The binder, a nanobody, covers a largely helical face of the bacterial malonate decarboxylase acyl carrier protein, together with neighbouring loops and the acidic C-terminal tail.

Target: METLNFKYAATKKISNRAHVGVVGSGDLEVLMEPSNDNFATVVIRTRFDGYKEIWKNILDEFFSTNAVAASFEINDFGATPGMVSMRLFQALEVSENE

Starting binder: QVQLVESGGGLVQAGDSLRLACAASGINFILTTMGWFRQAPGKEREYIARIKPVTRKAYYADSVKGRYTISRDNAKNTAYLQMNSLKPEDTANYYCAATRRLLGATRVGDYDYWGQGTQVTVSS

Predicted starting complex, target first:
């Protein structure tokens, strides 16, 4: 088990929190809270050690086009990279009220 | 190489319906926001609709709300625009567009990839 921390500059604001995903094998839970600063902060609690570079690659890609000012708490239960990306997209999608 | 190809345009009568399709290749369609824009002669390109990749929630400009429906088929990498109760004012070149951006994708500058357009002409 390890805890990972990442930080990204943010260019967009959001107004709504999001809580997506499930506690279960092959999935993850994402809690996203709007922030008042110009950063995205990500805290990851994962059951598996040694995957920091994979996490970095996924987050780098996500924030390259979706750099929102928010705090993300991620609890990982063995999700694939594809599932991680989908849950991040889902969290941001549900935060937009239009 | 990203390619968006629109189809389904043509000449129709006022009151008719028409369905446009946009076939996408070279992108990860299941994580891509798809949008439709139109441009009438002498006017700027106008946002029509967009559809989110994961939730598939659809959003519309007020000018077409209630008459147009955007949808997507992720198995075919294709987005659709169903246009009902067409009016001569709907005459325009219709463009499919794509972006990985999720928030505020209502402006031309928010979209990274564009199709060549398909002409819709509505006669009275």
């Amino acid at each position: 088990m390890e805890t990972l921390n990442f930080k990204y500059a943010a260019t967009k604001k959001i107004s709504n929190r999001a809580h997506v995903g499930v506690v279960g094998s092959g999935d993850l839970e994402v809690l996203m809270e709007p922030s008042n600063d110009n950063f995205a902060t990500v805290v990851i609690r994962t059951r598996f050690d040694g995957y920091k570079e994979i996490w970095k690659n996924i987050l780098d890609e996500f924030f390259s086009t979706n750099a929102v000012a928010a705090s993300f708490e991620i609890n990982d239960f063995g999700a694939t990279p594809g599932m991680v990306s989908m849950r991040l997209f889902q969290a941001l999608e549900v935060s937009e009220n239009e | 190489q990203v390619q968006l190809v629109e189809s389904g345009g043509g000449l129709v009568q006022a009151g008719d319906s028409l369905r446009l399709a946009c076939a996408a290749s070279g992108i990860n369609f299941i994580l891509t926001t798809m949008g439709w824009f139109r441009q009438a002669p002498g006017k700027e390109r106008e946002y029509i609709a967009r559809i989110k990749p994961v939730t598939r929630k659809a959003y519309y400009a007020d000018s077409v709300k209630g008459r147009y429906t955007i949808s997507r088929d992720n198995a075919k990498n294709t987005a659709y625009l169903q246009m009902n109760s067409l009016k001569p004012e709907d005459t325009a070149n219709y463009y499919c567009a794509a972006t990985r951006r999720l928030l505020g994708a209502t402006r031309v500058g928010d979209y990274d990839y564009w199709g060549q357009g398909t002409q819709v002409t509505v006669s009275s």

Numbering is sequential along each chain and follows no antibody scheme. At the start, the binder's CDR2 lies along the target helix bearing M86, Q90 and E93 and reaches E96 and E98 in the tail. CDR3 extends from the target's E61 and N66 across F89 and L92 to E96, and CDR1 rests on F89.

All structures and binding outcomes are predictions from modelled interfaces, not measurements. Mutations are always in the binder, and each design is built on and compared with the baseline, the best design so far.

## Design 1: T55H/L102Y

T55, in CDR2, packs against the target's E93 and hydrogen-bonds to it through backbone and side chain. L102, in CDR3, contacts the target's N66, F89, L92 and E93, with a backbone hydrogen bond to N66. With T55H/L102Y, predicted affinity falls sharply. No reliable binding mode emerges. Either ring may crowd the helix, but this design cannot separate their effects.

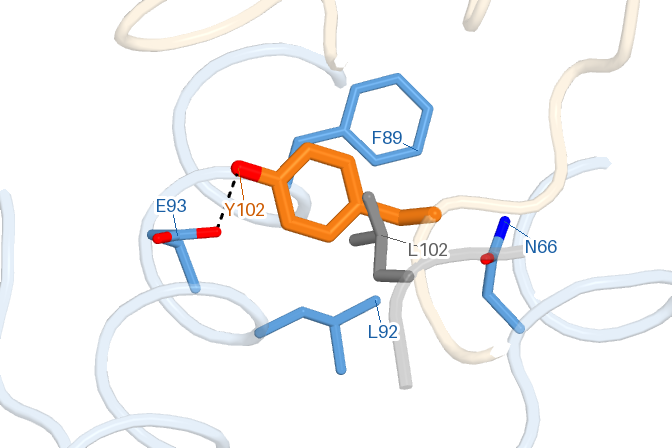
L102Y near target residues N66, F89, L92 and E93, with the old side chain gray, the new one orange and the target's residues blue. Throughout, dashed lines are the polar contacts of just the one model drawn; only those that persist from model to model count as bonds in the text.

## Design 2: A105V

A105, in CDR3, has no persistent contact with the target. When A105V is examined, predicted binding is enhanced, and this design becomes the baseline. V105 also makes no lasting contact, so the contacts do not explain the gain. The branched side chain might help hold the loop in shape.

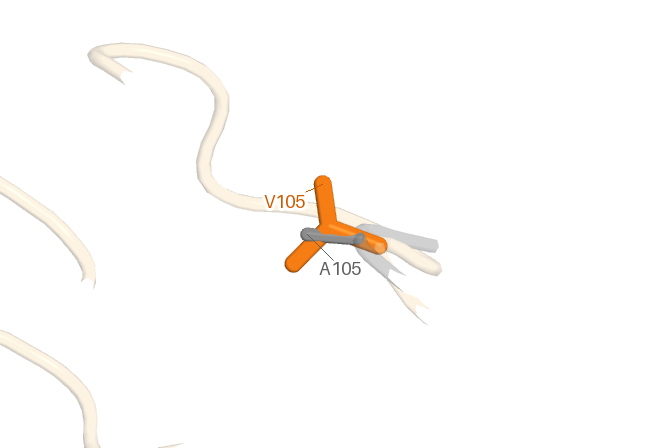
A105V, with no target residue close enough to be drawn.

## Design 3: T55H

T55 sits against the target's E93 and hydrogen-bonds to it. The binder with T55H is expected to bind far less avidly than the baseline. H55 keeps the hydrogen bonds but packs on Q90 instead of E93. The binder's V54 gains contact with F89, while P53 loses E93 and L102 stops packing on N66. The larger ring probably shifts the loops, so preserving hydrogen bonds is not enough.

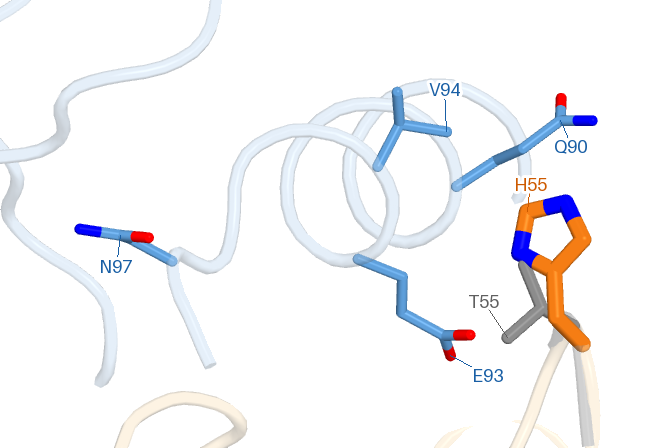
T55H with target residues Q90, E93, V94 and N97.

## Design 4: P53R

P53, in CDR2, rests against the target's E93. If the binder is given P53R, it is predicted to bind much worse. The complex cannot be modelled with confidence. Although arginine complements glutamate in charge, it is bulky and lacks the backbone constraint of proline, which may position the neighbouring V54 and T55.

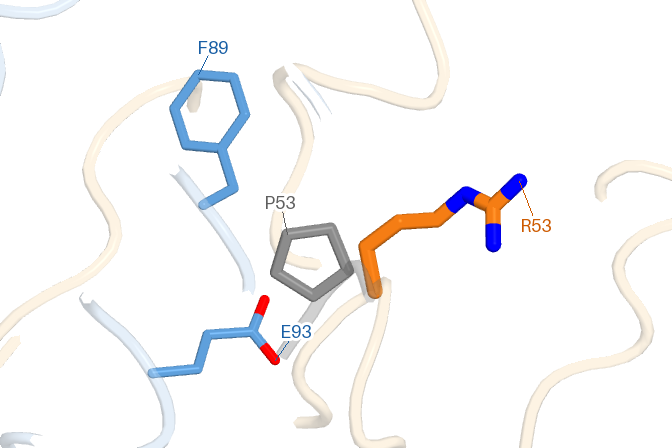
P53R with target residues F89 and E93.

## Design 5: L102H

L102 lies among the target's N66, F89, L92 and E93. L102H sends predicted binding far below the baseline. H102 retains the backbone hydrogen bond to N66 and still touches F89 and L92, but no longer packs on N66 or E93. A flat, polar ring seems to fill this partly hydrophobic site less well than leucine.

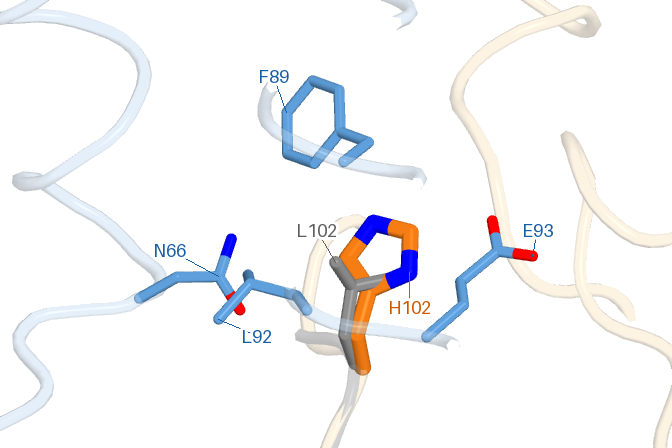
L102H with target residues N66, F89, L92 and E93.

## Design 6: R56L/L102M

R56, in CDR2, only grazes the target's E93, whereas L102 packs on N66, F89, L92 and E93. The R56L/L102M design is predicted to be a looser binder than the baseline. L56 remains marginal. M102 keeps leucine's contacts except the packing on N66, and the binder's L31 gains contact with S85. Flexible methionine may fit less snugly, though a cost from R56L cannot be excluded.

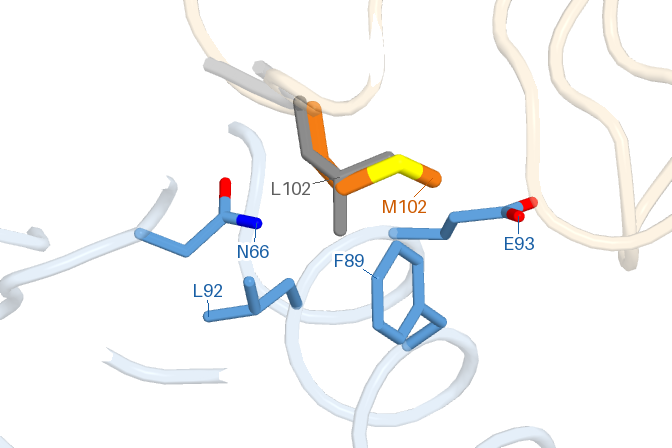
L102M with target residues N66, F89, L92 and E93.

## Design 7: V54Y

V54, in CDR2, packs on the target's M86, Q90 and E93 and forms a backbone hydrogen bond to E93. With V54Y, computed affinity drops steeply. The model finds no dependable placement for the binder. Valine sits close against successive helical turns, where there is probably too little room for tyrosine.

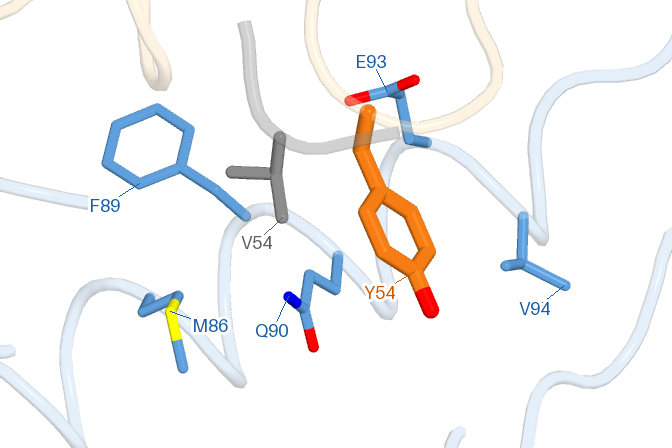
V54Y with target residues M86, F89, Q90, E93 and V94.

## Design 8: R56S

R56 makes only glancing contact with the target's E93. Predicted binding is essentially unaffected by R56S, and the baseline is retained. S56 is just as peripheral. A positive charge here appears to contribute little, despite the acidic surface nearby.

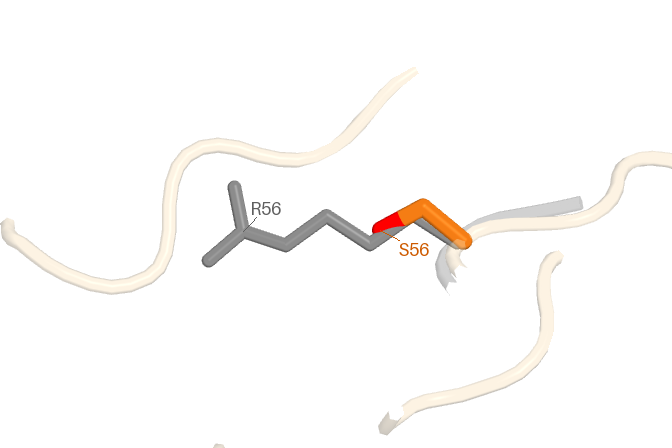
R56S, with no target residue close enough to be drawn.

## Design 9: R56L/L103S

R56 skirts the target's E93, and L103, in CDR3, packs on L92 and E96. The binder with R56L/L103S is expected to bind far less avidly than the baseline. L56 stays at the margin, and S103 touches E96 but not L92. The binder's R50 moves its salt bridge from E96 to E98, and K57 gains a hydrogen bond to the E98 backbone. R100 and L102 stop packing on T65 and N66, respectively. Since R56L also occurs in the less impaired design 6, lost hydrophobic contact at 103 is the likelier cause, although L103S is not tested alone.

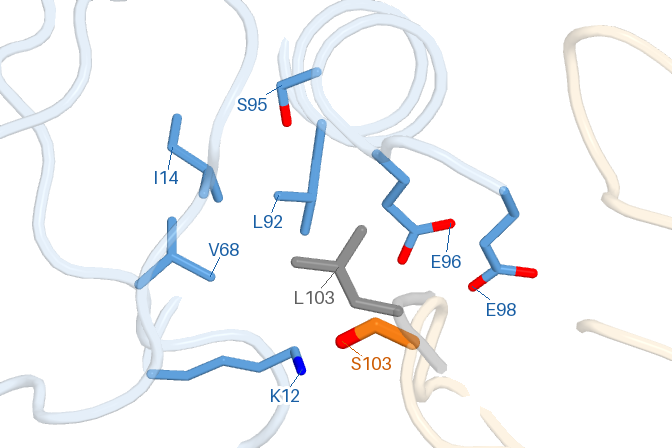
L103S with target residues K12, I14, V68, L92, S95, E96 and E98.

## Design 10: K52A/K57R

In CDR2, K52 packs on the target's E93 and forms a salt bridge with E96, while K57 just brushes N97. Given K52A/K57R, the binder is predicted to bind better, and this design becomes the baseline.

A52 still packs on E93 but gives up the salt bridge. R57 hydrogen-bonds to the backbone of E93 and E96, packs on E98 and forms a salt bridge with it. The binder's Y59 gains contact with E96, and L103 with K12. Arginine's guanidinium group suits a site offering both carbonyls and a carboxylate, and alanine may make room for it. The credit belongs to the pair, since neither mutation is isolated.

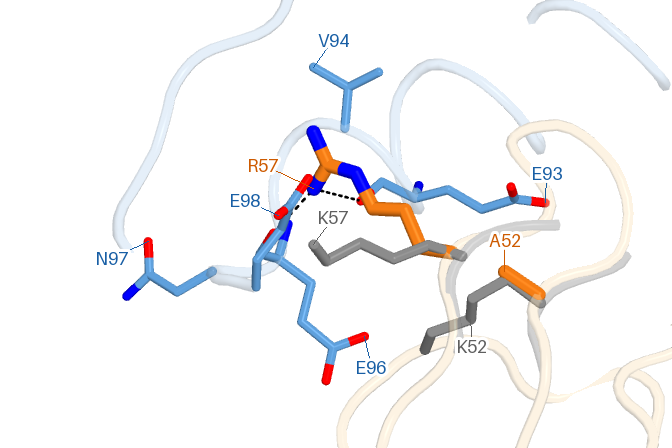
K52A/K57R with target residues E93, V94, E96, N97 and E98.

## Design 11: T55R

T55 holds the target's E93 through packing and hydrogen bonds. T55R leaves modelled binding far down against the baseline. R55 packs on E93 and V94 and keeps the backbone hydrogen bond, but the side-chain one disappears. The binder's R57 loses its hydrogen bonds to the E93 and E96 backbone and its salt bridge with E98, while Y59 gains a hydrogen bond to E96. As with histidine, a larger residue at 55 appears to disturb its neighbours.

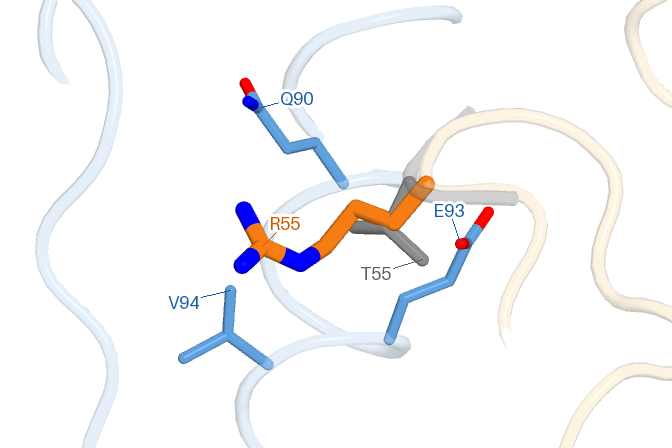
T55R with target residues Q90, E93 and V94.

## Design 12: A52K/P53H

A52 and P53 both pack on the target's E93. The A52K/P53H design is expected to bind much more loosely than the baseline. It yields no trustworthy complex. Lysine is accommodated at 52 in the starting binder, so suspicion falls on losing proline, as in design 4. However, K52 could also conflict with the R57 now present.

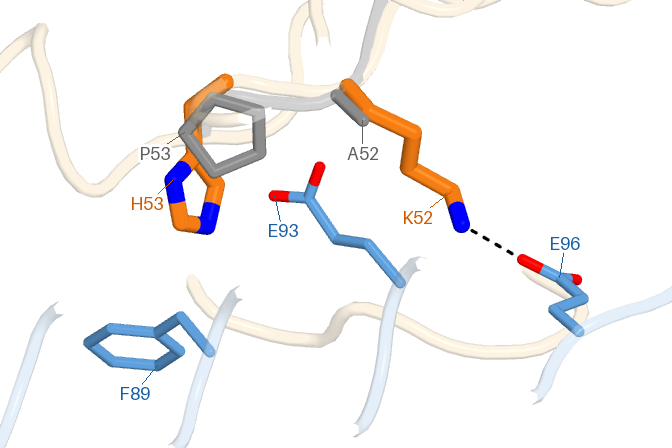
A52K/P53H with target residues F89, E93 and E96.

## Design 13: A52D

A52 lies against the target's E93. With A52D, predicted affinity falls markedly. The binder adopts a different pose, in which D52 has no persistent target contact. Repulsion between the new carboxylate and the target's E93 and E96 is a plausible cause.

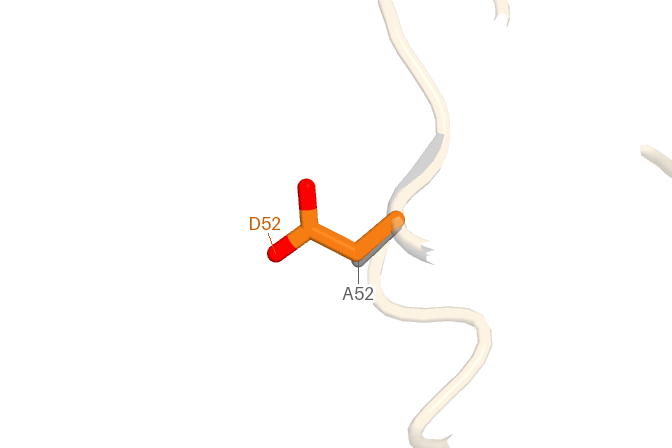
A52D, with the old binder laid onto the new pose and no target residue close enough to be drawn.

## Design 14: V54L/R57K

V54 contacts the target's M86, Q90 and E93, and R57 engages E98 and the backbone of E93 and E96. Computed binding is greatly diminished by V54L/R57K. No convincing pose is obtained. Leucine may be too long for valine's site, and lysine keeps the charge without arginine's hydrogen-bonding geometry. Either or both could be responsible.

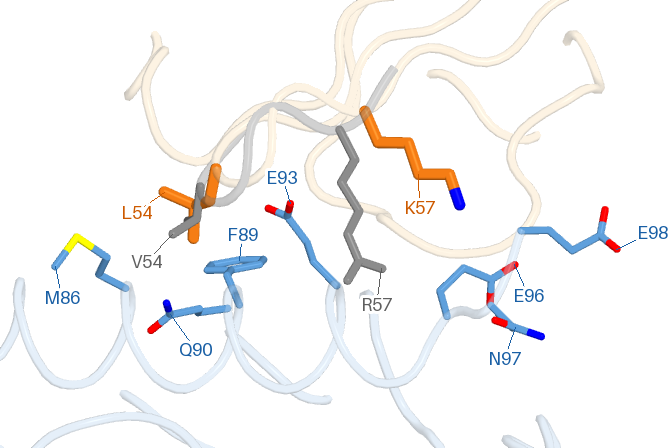
V54L/R57K with target residues M86, F89, Q90, E93, E96, N97 and E98.

## Design 15: V54H/R57L

V54 packs along the target helix, while R57 links the backbone of E93 and E96 to the side chain of E98. The binder with V54H/R57L is predicted to bind far less avidly than the baseline. Its placement is too uncertain to assign contacts. Histidine adds bulk at 54, and leucine cannot reproduce arginine's polar bonds, but their shares of the loss are unresolved.

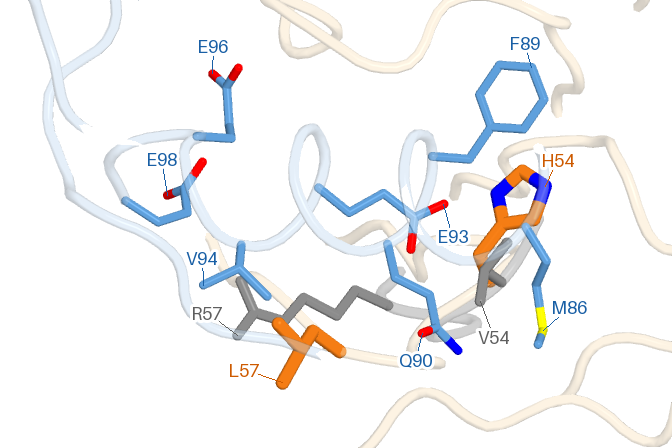
V54H/R57L with target residues M86, F89, Q90, E93, V94, E96 and E98.

## Design 16: A52Y/Y59R

A52 touches the target's E93, and Y59, also in CDR2, packs on E96 and E98. If the binder is given A52Y/Y59R, it is expected to bind about as well as before, so the baseline stands. Y52 packs on E93 and E96 and hydrogen-bonds to E96. R59 forms a salt bridge with E96 and a hydrogen bond to the N97 backbone. Meanwhile, the binder's R57 loses its hydrogen bonds to the target backbone and its packing on E98. Gains and losses appear to cancel.

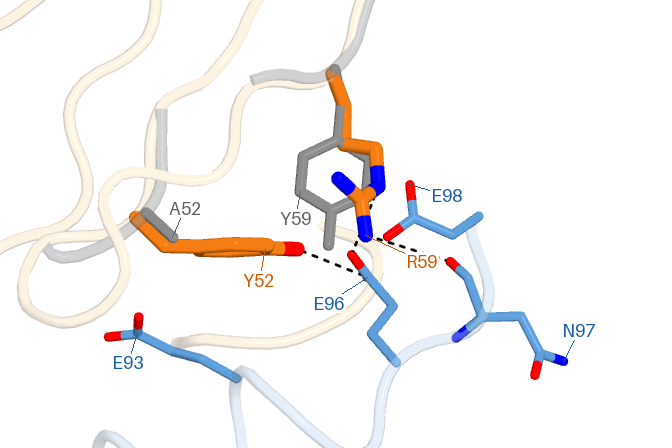
A52Y/Y59R with target residues E93, E96, N97 and E98.

## Design 17: T55K

T55 packs on and hydrogen-bonds to the target's E93. T55K puts predicted binding far below the baseline. The model does not settle on a credible complex. Together with histidine and arginine, this suggests that a compact side chain at 55 matters more than a charge opposite to that of E93.

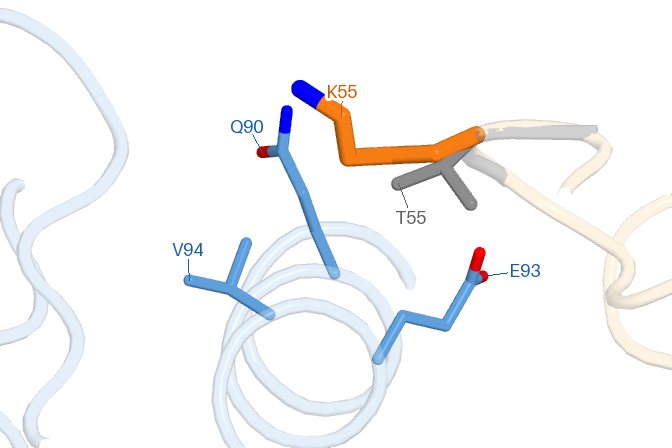
T55K with target residues Q90, E93 and V94.

## Final design and target preferences

The best design overall is design 10, which carries K52A/K57R/A105V. It has a confidently modelled interface and is predicted to bind far better than the starting binder.

Final binder: QVQLVESGGGLVQAGDSLRLACAASGINFILTTMGWFRQAPGKEREYIARIAPVTRRAYYADSVKGRYTISRDNAKNTAYLQMNSLKPEDTANYYCAATRRLLGVTRVGDYDYWGQGTQVTVSS

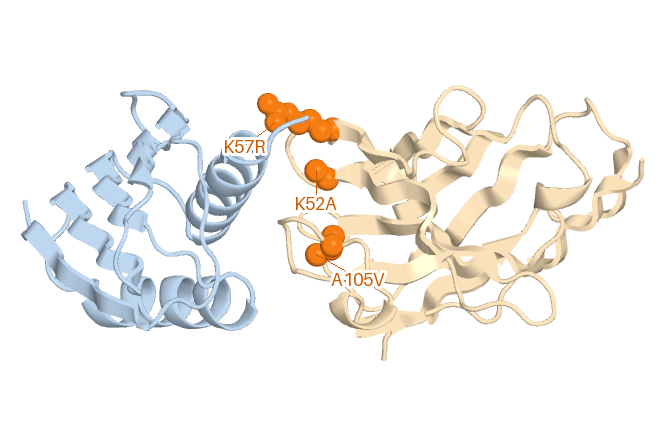
The whole final complex, with the target pale blue, the binder pale orange and the side chains that differ from the start as orange spheres.

The predictions favor a close fit around the target's E93, made by the binder's compact P53, V54 and hydroxyl-bearing T55. Every design that replaces any of these is predicted to bind far worse. In CDR3, the predictions favor leucine at 102 and 103, covering the hydrophobic patch at the target's F89 and L92. Valine is preferred to alanine at 105, for reasons the contacts do not reveal. The binder's L31 on F89, R50 on E96 and R100 on E61 and N66 also contribute contacts, but are untested.

At the acidic tail, the predictions favor R57 paired with A52, which may help arginine reach both the target backbone and E98. Y52/R59 is a comparable alternative to A52/Y59, and position 56 tolerates serine. The changes to avoid are added bulk at 53 to 55, even with a positive charge, rings at 102, an acid at 52 and probably a small polar residue at 103.